# Design review: a minibinder against a Bacteroidota Aha1-like protein

The binder covers a mostly helical surface of the Activator of Hsp90 ATPase homologue 1/2-like C-terminal domain-containing protein from Bacteroidota. Nonpolar side chains lie among lysines and arginines there, bordered by a strand and loops.

Target sequence: MKRSINLDWFYPYPVEIIWDCLTDAEKLKEWSSLHKTVEFRAEVGFEWMEQQKPRKGWDGKMYFKVLEVAPCEKLVYSFKGGPAPGIITLDTVVTYRLESTNGGTQLYLEHTGFEGLKGVMTSFIMHRGWIKFFAKRLMIYLKQQTHEHSKL

Starting binder, 64 residues: EEEEEELEELEEEEKEEVAEFAAFLRAVLRAVSRSPNPNSPESKKEREQVKEALEWFREDYVND

Predicted structure:
Amino acid sequence: MKRSINLDWFYPYPVEIIWDCLTDAEKLKEWSSLHKTVEFRAEVGFEWMEQQKPRKGWDGKMYFKVLEVAPCEKLVYSFKGGPAPGIITLDTVVTYRLESTNGGTQLYLEHTGFEGLKGVMTSFIMHRGWIKFFAKRLMIYLKQQTHEHSKL
Amino acid sequence: EEEEEELEELEEEEKEEVAEFAAFLRAVLRAVSRSPNPNSPESKKEREQVKEALEWFREDYVND
Repeated sequence: MKRSINLDWFYPYPVEIIWDCLTDAEKLKEWSSLHKTVEFRAEVGFEWMEQQKPRKGWDGKMYFKVLEVAPCEKLVYSFKGGPAPGIITLDTVVTYRLESTNGGTQLYLEHTGFEGLKGVMTSFIMHRGWIKFFAKRLMIYLKQQTHEHSKL
Repeated sequence: EEEEEELEELEEEEKEEVAEFAAFLRAVLRAVSRSPNPNSPESKKEREQVKEALEWFREDYVND
């Protein structure tokens, strides 16, 4: 039993602006629940950890490592977690891909590695999380900037 | 305005995912309740996994 998350969203902003929001540590701290405290660097091998509220079966820790970086095109990182330190029961990979289009940017998100009944159930939880805490937050953040790059 | 339209689409997408998860959980519960050996370790593990997911569902999907 396996499931993958495949999502895509349109943002009416240039690809460079979207890439900057996905990779600049100061910006990420403002909107991204996965980068609350980290001085993020989009460099292969960069690792970080974030903490959320513990739940049954999960100690709330999220472990990440950057796997691939292609500026303005692709960011890949691992996403791991489990019930306690040293015990990993979720071992997944997240991919962001950006495509410049007329009027803006299409962002594609793929999240893979969900296996078994528990993995599939977790994937539904994380699918909603991507919509609510990633896609919506990024759009709200972009709107709050109140300025567009040299709009005339 | 474009941003407002995208936010509305994201809210609708979220509602669709919540409905899909609820349907999946109901399907798993039906399969577990129809198990020919409901006291087997496998059936007990599956029921415990579903109960855990339902608690997550309540905490994350229903008004905070």

Every structure here is computed, and every verdict on binding comes from a predicted score for the interface, not a measurement. Each mutant is made from the best design so far, called the parent, and compared with it. All changes are in the binder, which meets the target with two helices.

## Around target Arg128

Y61F replaces a helix 2 tyrosine that only grazes target Arg128. The change is predicted to be tolerated, and the parent stays. Phe61 rests against target Ile125 and Arg128, and binder Glu20 gains a salt bridge to target Arg3, but these contacts bring no clear benefit.

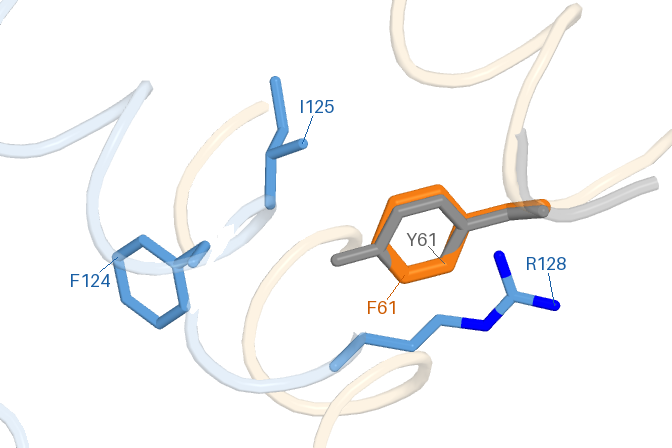
Y61F near target Phe124, Ile125 and Arg128, with the old side chain gray, the new one orange and target residues blue. The close-ups each come from a single predicted structure, whose polar contacts are dashed; the description keeps to bonds found in a majority of the models.

E14M+E17D+Y61F combines that swap with changes in helix 1, where Glu14 forms salt bridges with target Arg128 and Lys136, and Glu17 pairs with target Arg3 and hydrogen-bonds to His127. Predicted affinity is about the same, so nothing is kept. Met14 trades its bridges for packing on target Ile131, Asp17 retains the bond to His127, and binder Glu11 and Glu20 take over target Lys136 and Arg3. Gains and losses may cancel.

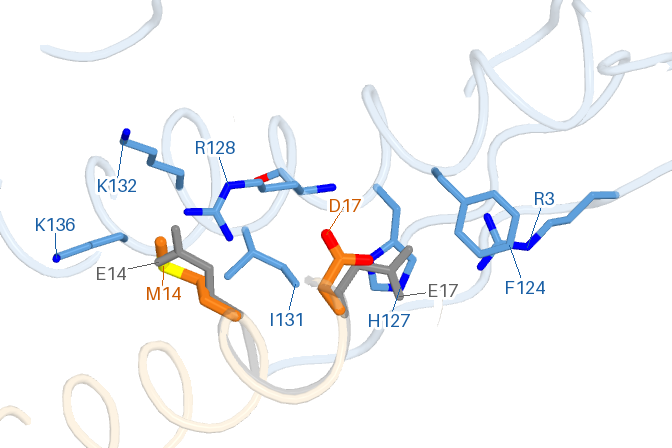
E17D and E14M near target Arg3, His127, Arg128, Ile131 and Lys136.

E17A+D60I+Y61F again changes Glu17 and Tyr61, along with Asp60, which pairs with target Arg55. This mutant is far superior by the score and becomes the parent. Ala17 sits against target His127 and Arg128, Ile60 lies along Arg55, and Phe61 meets Ile125 and Arg128. Binder Glu20 picks up target Arg3, and binder Val50 reaches target Met121. Since Y61F alone is neutral, the gain probably needs one or both of the other changes, each of which may spare an acid the cost of shedding water at the interface.

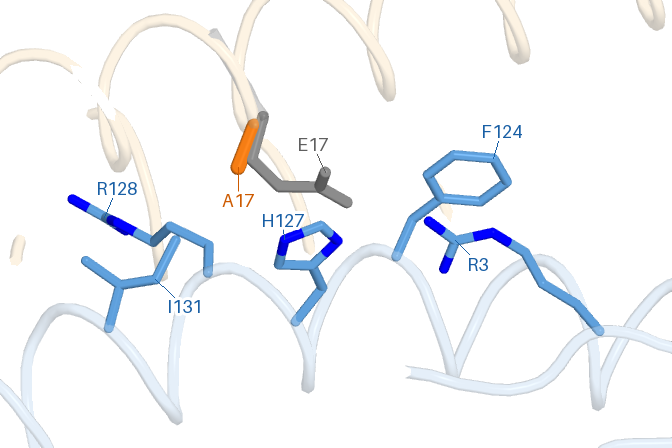
E17A beside target Arg3, His127 and Arg128.

## Helix 2 beside target Lys56 and Met121

E55M alters a glutamate in marginal contact with target Lys56. Predicted affinity hardly moves, and the parent is retained. Met55 finds no lasting partner, which suggests the position lies outside the working interface.

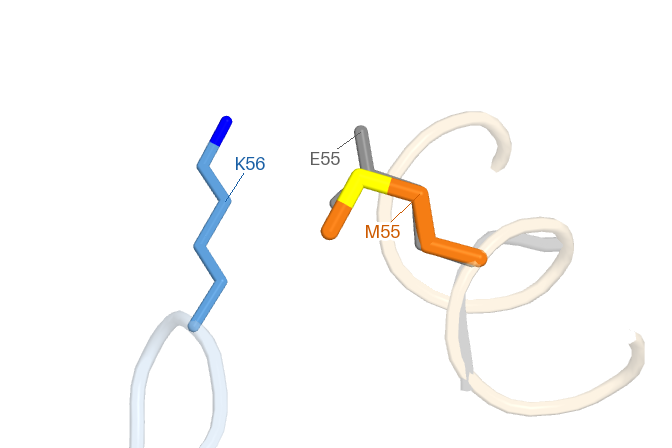
E55M next to target Lys56.

V50I adds a carbon to the valine resting on target Met121. The change is predicted to be severely damaging and is dropped. The mutant cannot be placed on the target with confidence, so there are no new contacts to interpret. The site may be too tight for a larger side chain.

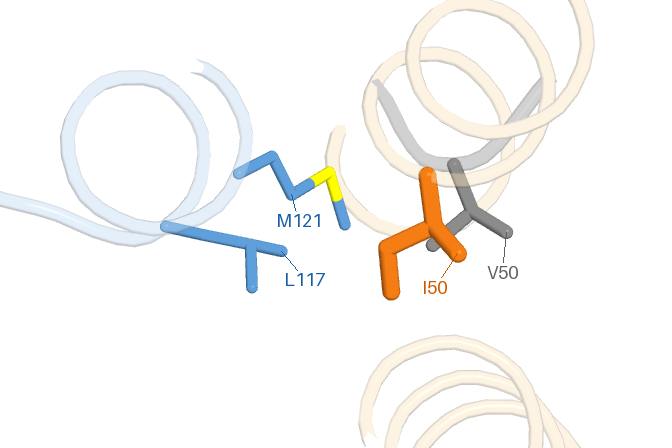
V50I overlaid on the parent's pose, with target Leu117 and Met121.

## Helix 1 and the surface beneath it

E14S+A17L+F61Y changes three residues that touch target Arg128, including Glu14 with its bridges to that arginine and Lys136. The mutant is inferior by the score. Ser14 scarcely reaches the target, Leu17 adds contact with target Phe124, and Tyr61 bonds to the Phe124 backbone but leaves Ile125. Lost salt bridges could contribute, although the earlier Met14 mutant loses them without a net penalty, so reduced packing or crowding at position 17 may matter as well.

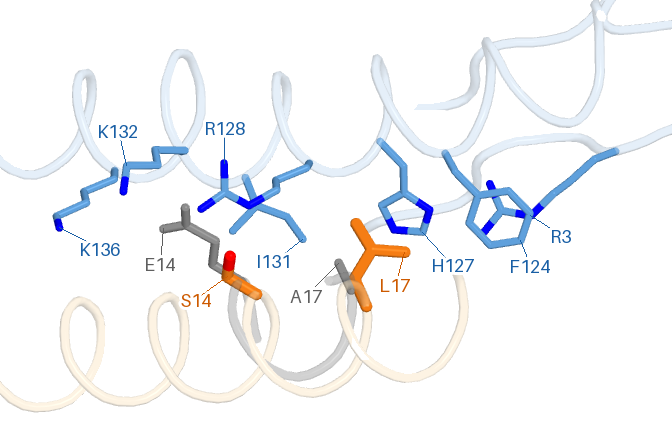
A17L and E14S with target Phe124, His127, Arg128 and Lys136.

In E3F+E6D+E20D, the outgoing Glu3 hydrogen-bonds to target Tyr13, Glu6 touches target Phe10 and Met139, and Glu20 pairs with target Arg3. The set is predicted to be tolerated but is not adopted. Phe3 lies against target Met139, Ile140 and Lys143, while the shorter aspartates lose target Phe10 and Arg3. These edge contacts appear replaceable.

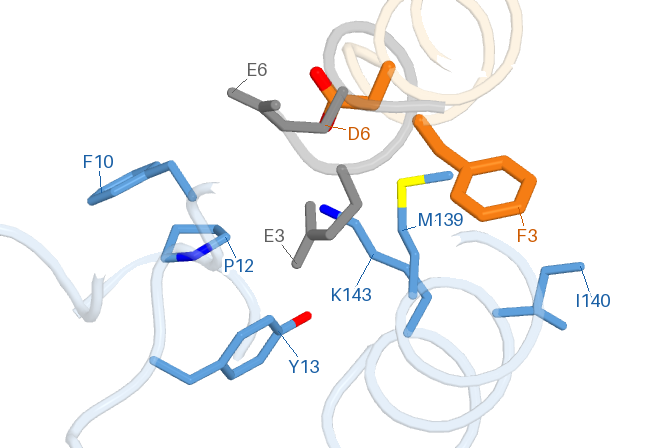
E3F and E6D near target Phe10, Tyr13, Met139 and Lys143.

E2M+E6W+V50L replaces residues touching target Pro12, target Phe10 and Met139, and target Met121, respectively. Predicted affinity is much lower, and no reliable binding arrangement emerges. Given the V50I result, enlarging Val50 is a plausible cause, though the bulky tryptophan cannot be excluded.

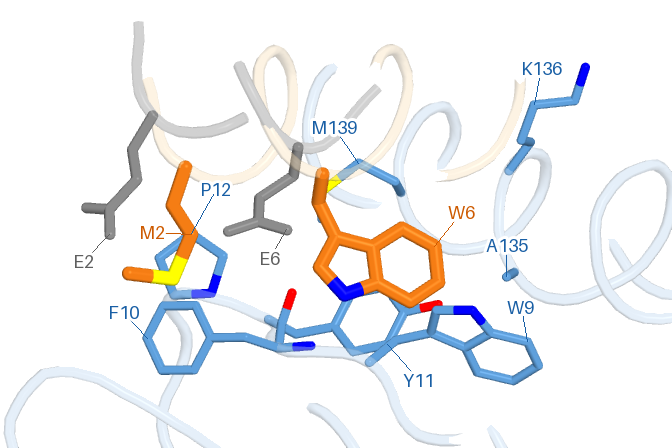
E6W and E2M overlaid on the parent's pose, near target Phe10, Pro12 and Met139.

E3L+L7D+E52D changes Glu3 beside target Tyr13, Leu7 on target Met139 and Ile140, and Glu52 between target Lys56 and Lys118. The combination is predicted to be damaging. Leu3 loses the bond to Tyr13, Asp52 pairs with Lys56, and Asp7 abandons its nonpolar partners for target Lys143. The new salt bridges probably fail to repay the lost leucine packing.

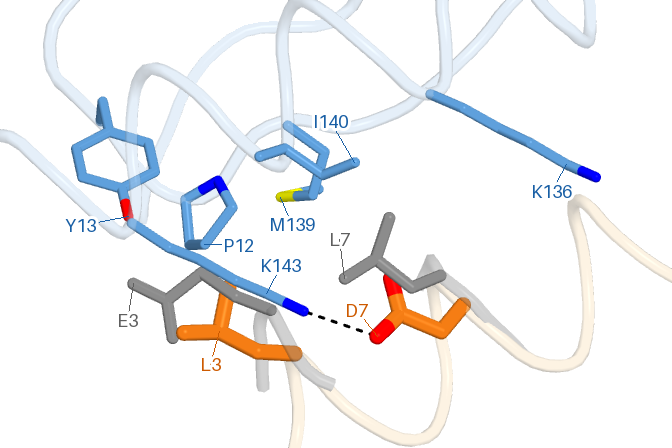
E3L and L7D with target Tyr13, Met139, Ile140 and Lys143.

L10T acts on the leucine seated among target Trp9, Ala135 and Lys136. By the score, the mutant is far inferior. Thr10 only brushes target Ile131 and Lys136, so it seems too short and polar to fill this site. Threonine is also a poorer helix former.

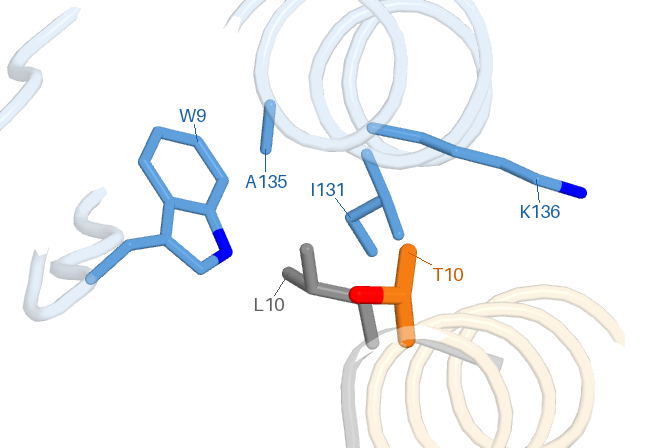
L10T among target Trp9, Ile131, Ala135 and Lys136.

## The helical face from target Val120 to Met139

F24Y+A53I+I60L changes Phe24, which covers target Val120, Met121 and Phe124, together with Ala53 on target Met121 and Ile60 on target Arg55. Predicted affinity is far lower, and the parent stands. With the binder's placement uncertain, contacts offer no explanation. An added hydroxyl or extra bulk around Met121 may disrupt a close nonpolar fit.

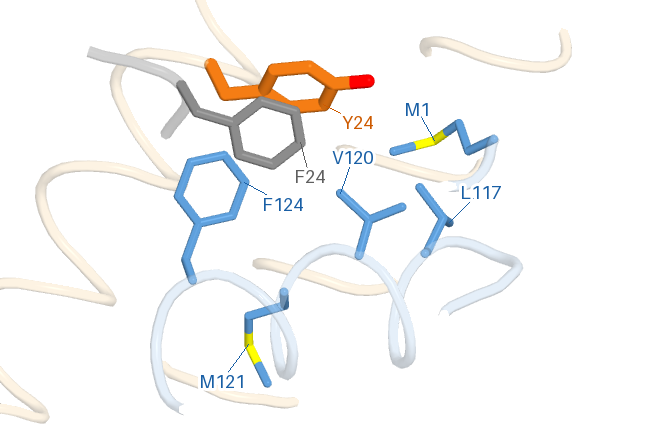
F24Y with target Leu117, Val120, Met121 and Phe124.

V18S puts a small polar residue where valine leans on target Arg128. The change is predicted to be advantageous and is carried forward. Ser18 hydrogen-bonds to the arginine, and binder Leu25 regains contact with target Met121. A hydroxyl likely suits the charged guanidinium group better than valine's methyl groups do.

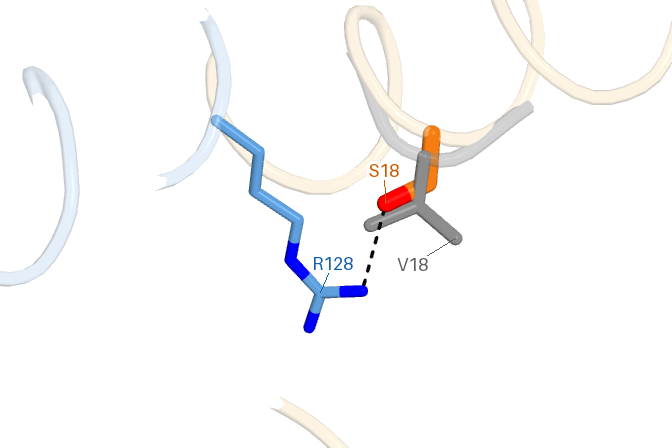
V18S beside target Arg128.

L10F+L25A+W56M replaces Leu10 at the target Trp9 site, Leu25 on target Met121, and Trp56 against target Arg55, Trp58 and Ile125. Predicted affinity is higher, making this the new parent. Phe10 keeps the leucine's partners and adds target Ile131 and Met139. Ala25 nearly leaves Met121, while Met56 preserves the tryptophan's packing but loses its hydrogen bond to the target Lys56 backbone. Better filling at position 10 would fit the L10T result, but no single change is isolated.

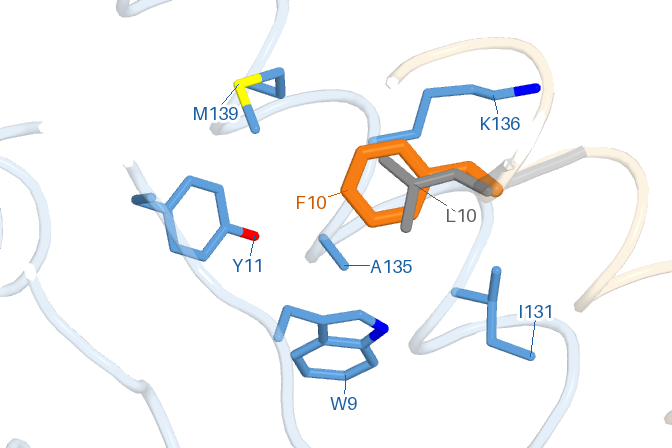
L10F among target Trp9, Ile131, Ala135, Lys136 and Met139.

## The charged rim at target Arg3, Arg55 and Lys56

E3L+E20R+E59D changes Glu3, now touching target Lys143, and Glu20 and Glu59, which pair with target Arg3 and Arg55. The mutant is far inferior by the score and yields no trustworthy model of the complex. Disturbing both salt bridges together may be responsible, though contacts cannot confirm it.

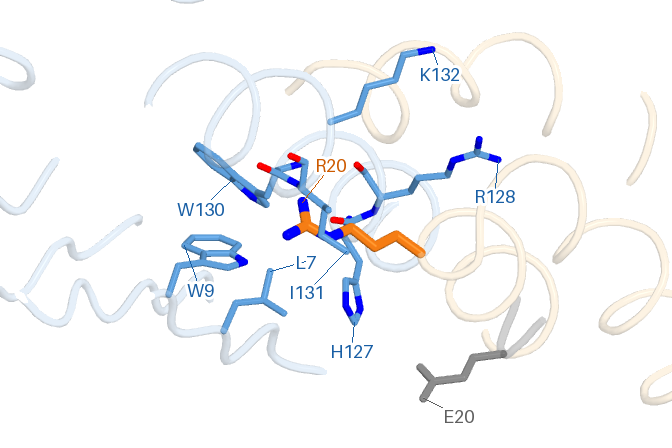
E20R overlaid on the parent's pose, with target Trp9, His127, Arg128 and Ile131.

E3L+E20R+E52D repeats two of those changes, leaves Glu59 intact and shortens Glu52, which rests on target Lys56. This set is predicted to be tolerated, without displacing the parent. Arg20 sits near the like charge of target Arg3, perhaps offset by new bridges from Asp52 to target Lys56 and from binder Glu2 to target Lys143. The comparison casts suspicion on E59D in the preceding mutant.

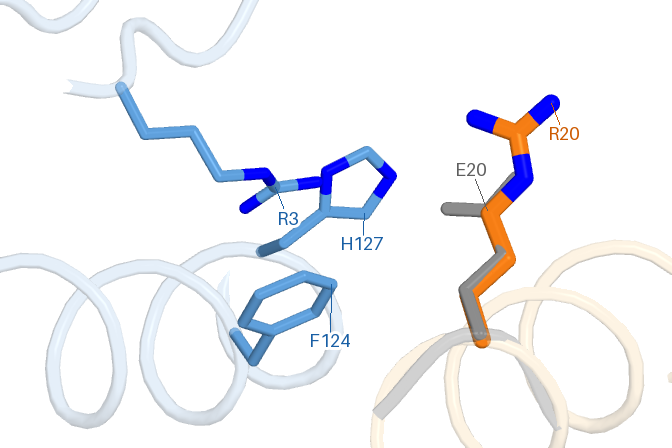
E20R near target Arg3, Phe124 and His127.

E52D+F57M+E59D shortens the acids facing target Lys56 and Arg55 and replaces Phe57, which lies on target Ile125 and Arg128. Predicted affinity is lower. Both aspartates form salt bridges and Met57 keeps the ring's partners, but binder Ile60 loses target Phe133 and binder Phe61 loses target Ile125. A lost ring or a shorter tether to Arg55 may shift this end of helix 2.

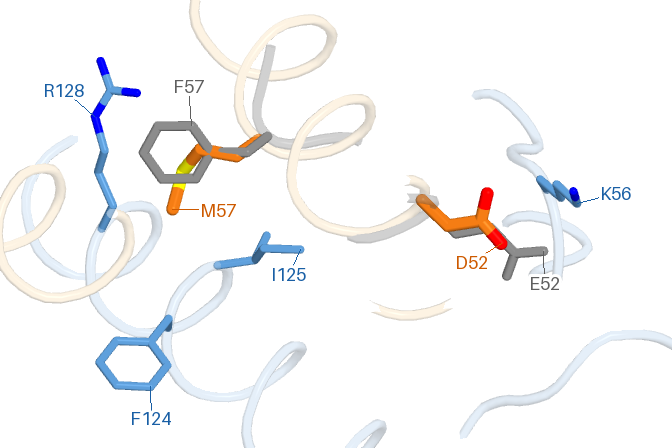
F57M and E52D with target Lys56, Ile125 and Arg128.

E52D alone isolates the shortening beside target Lys56. The mutant is level with the parent by the score and is not kept. Asp52 adds a salt bridge to the lysine, apparently worth little, as is common for exposed ion pairs. The preceding loss therefore more likely comes from F57M, E59D or both.

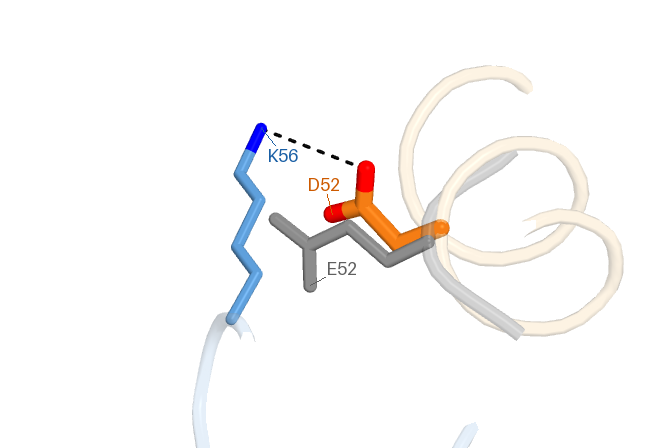
E52D next to target Lys56.

## The sites at target Trp9 and Arg128

F10Y+S18R+F61V changes Phe10 at the target Trp9 site, Ser18 bonded to target Arg128, and Phe61, which now spans target Ile125, Arg128, Gly129, Lys132 and Phe133. The combination is predicted to be strongly damaging. Tyr10 loses target Ile131, Arg18 brings positive charge close to Arg128, and Val61 retains only that arginine. Repulsion, lost packing and a hydroxyl in a nonpolar site could each contribute.

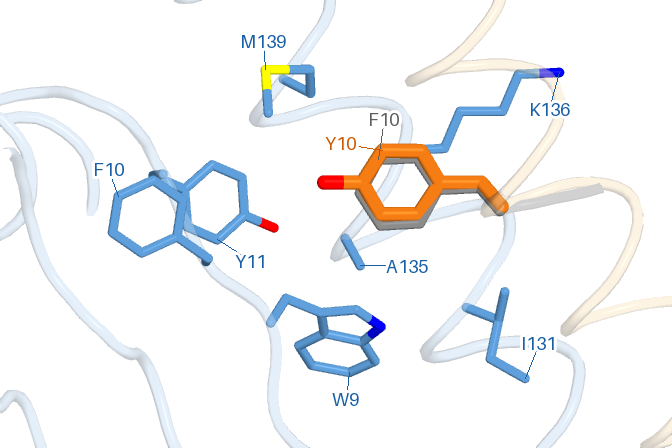
F10Y among target Trp9, Ile131, Ala135, Lys136 and Met139.

## The interface as a whole

The best design carries L10F+E17A+V18S+L25A+W56M+D60I+Y61F. It is far superior to the start by the score, and its interface is predicted with confidence.

Final binder: EEEEEELEEFEEEEKEASAEFAAFARAVLRAVSRSPNPNSPESKKEREQVKEALEMFREIFVND

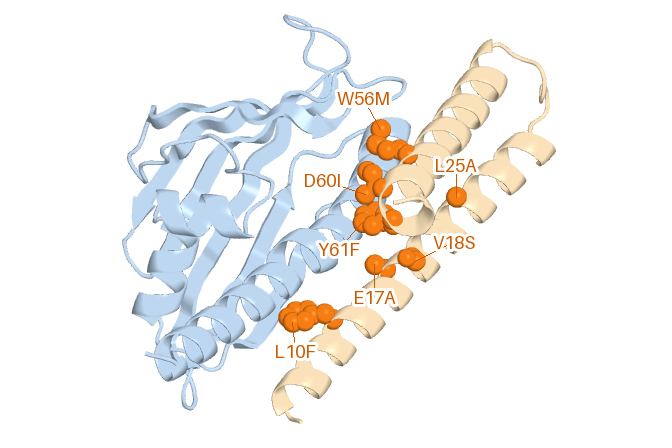
The final complex, with the target pale blue, the binder pale orange and side chains that differ from the start as orange spheres.

The predictions favor nonpolar coverage along the target's helical face. Binder position 10 suits a large hydrophobic residue, such as phenylalanine, against target Trp9, Ile131 and Met139, with binder Leu7 alongside. Binder Phe24, Val50 and Ala53 surround target Met121, and every mutant that enlarges any of them scores far lower. Binder Met56, Phe57, Ile60 and Phe61 cover the region around target Ile125 and Phe133, although their individual contributions are unresolved.

Near target Arg128, the favored design has small side chains, alanine at 17 and a hydrogen-bonding serine at 18, and retains Glu14. It also keeps Glu59 opposite target Arg55. Binder positions 3, 20, 52 and 55 look more forgiving, and an extra rim salt bridge offers little predicted affinity. The predictions argue against a small polar residue at 10 or added bulk at 50 and, less directly, against an acid at 7, a positive charge at 18 or losing the rings at 57 and 61.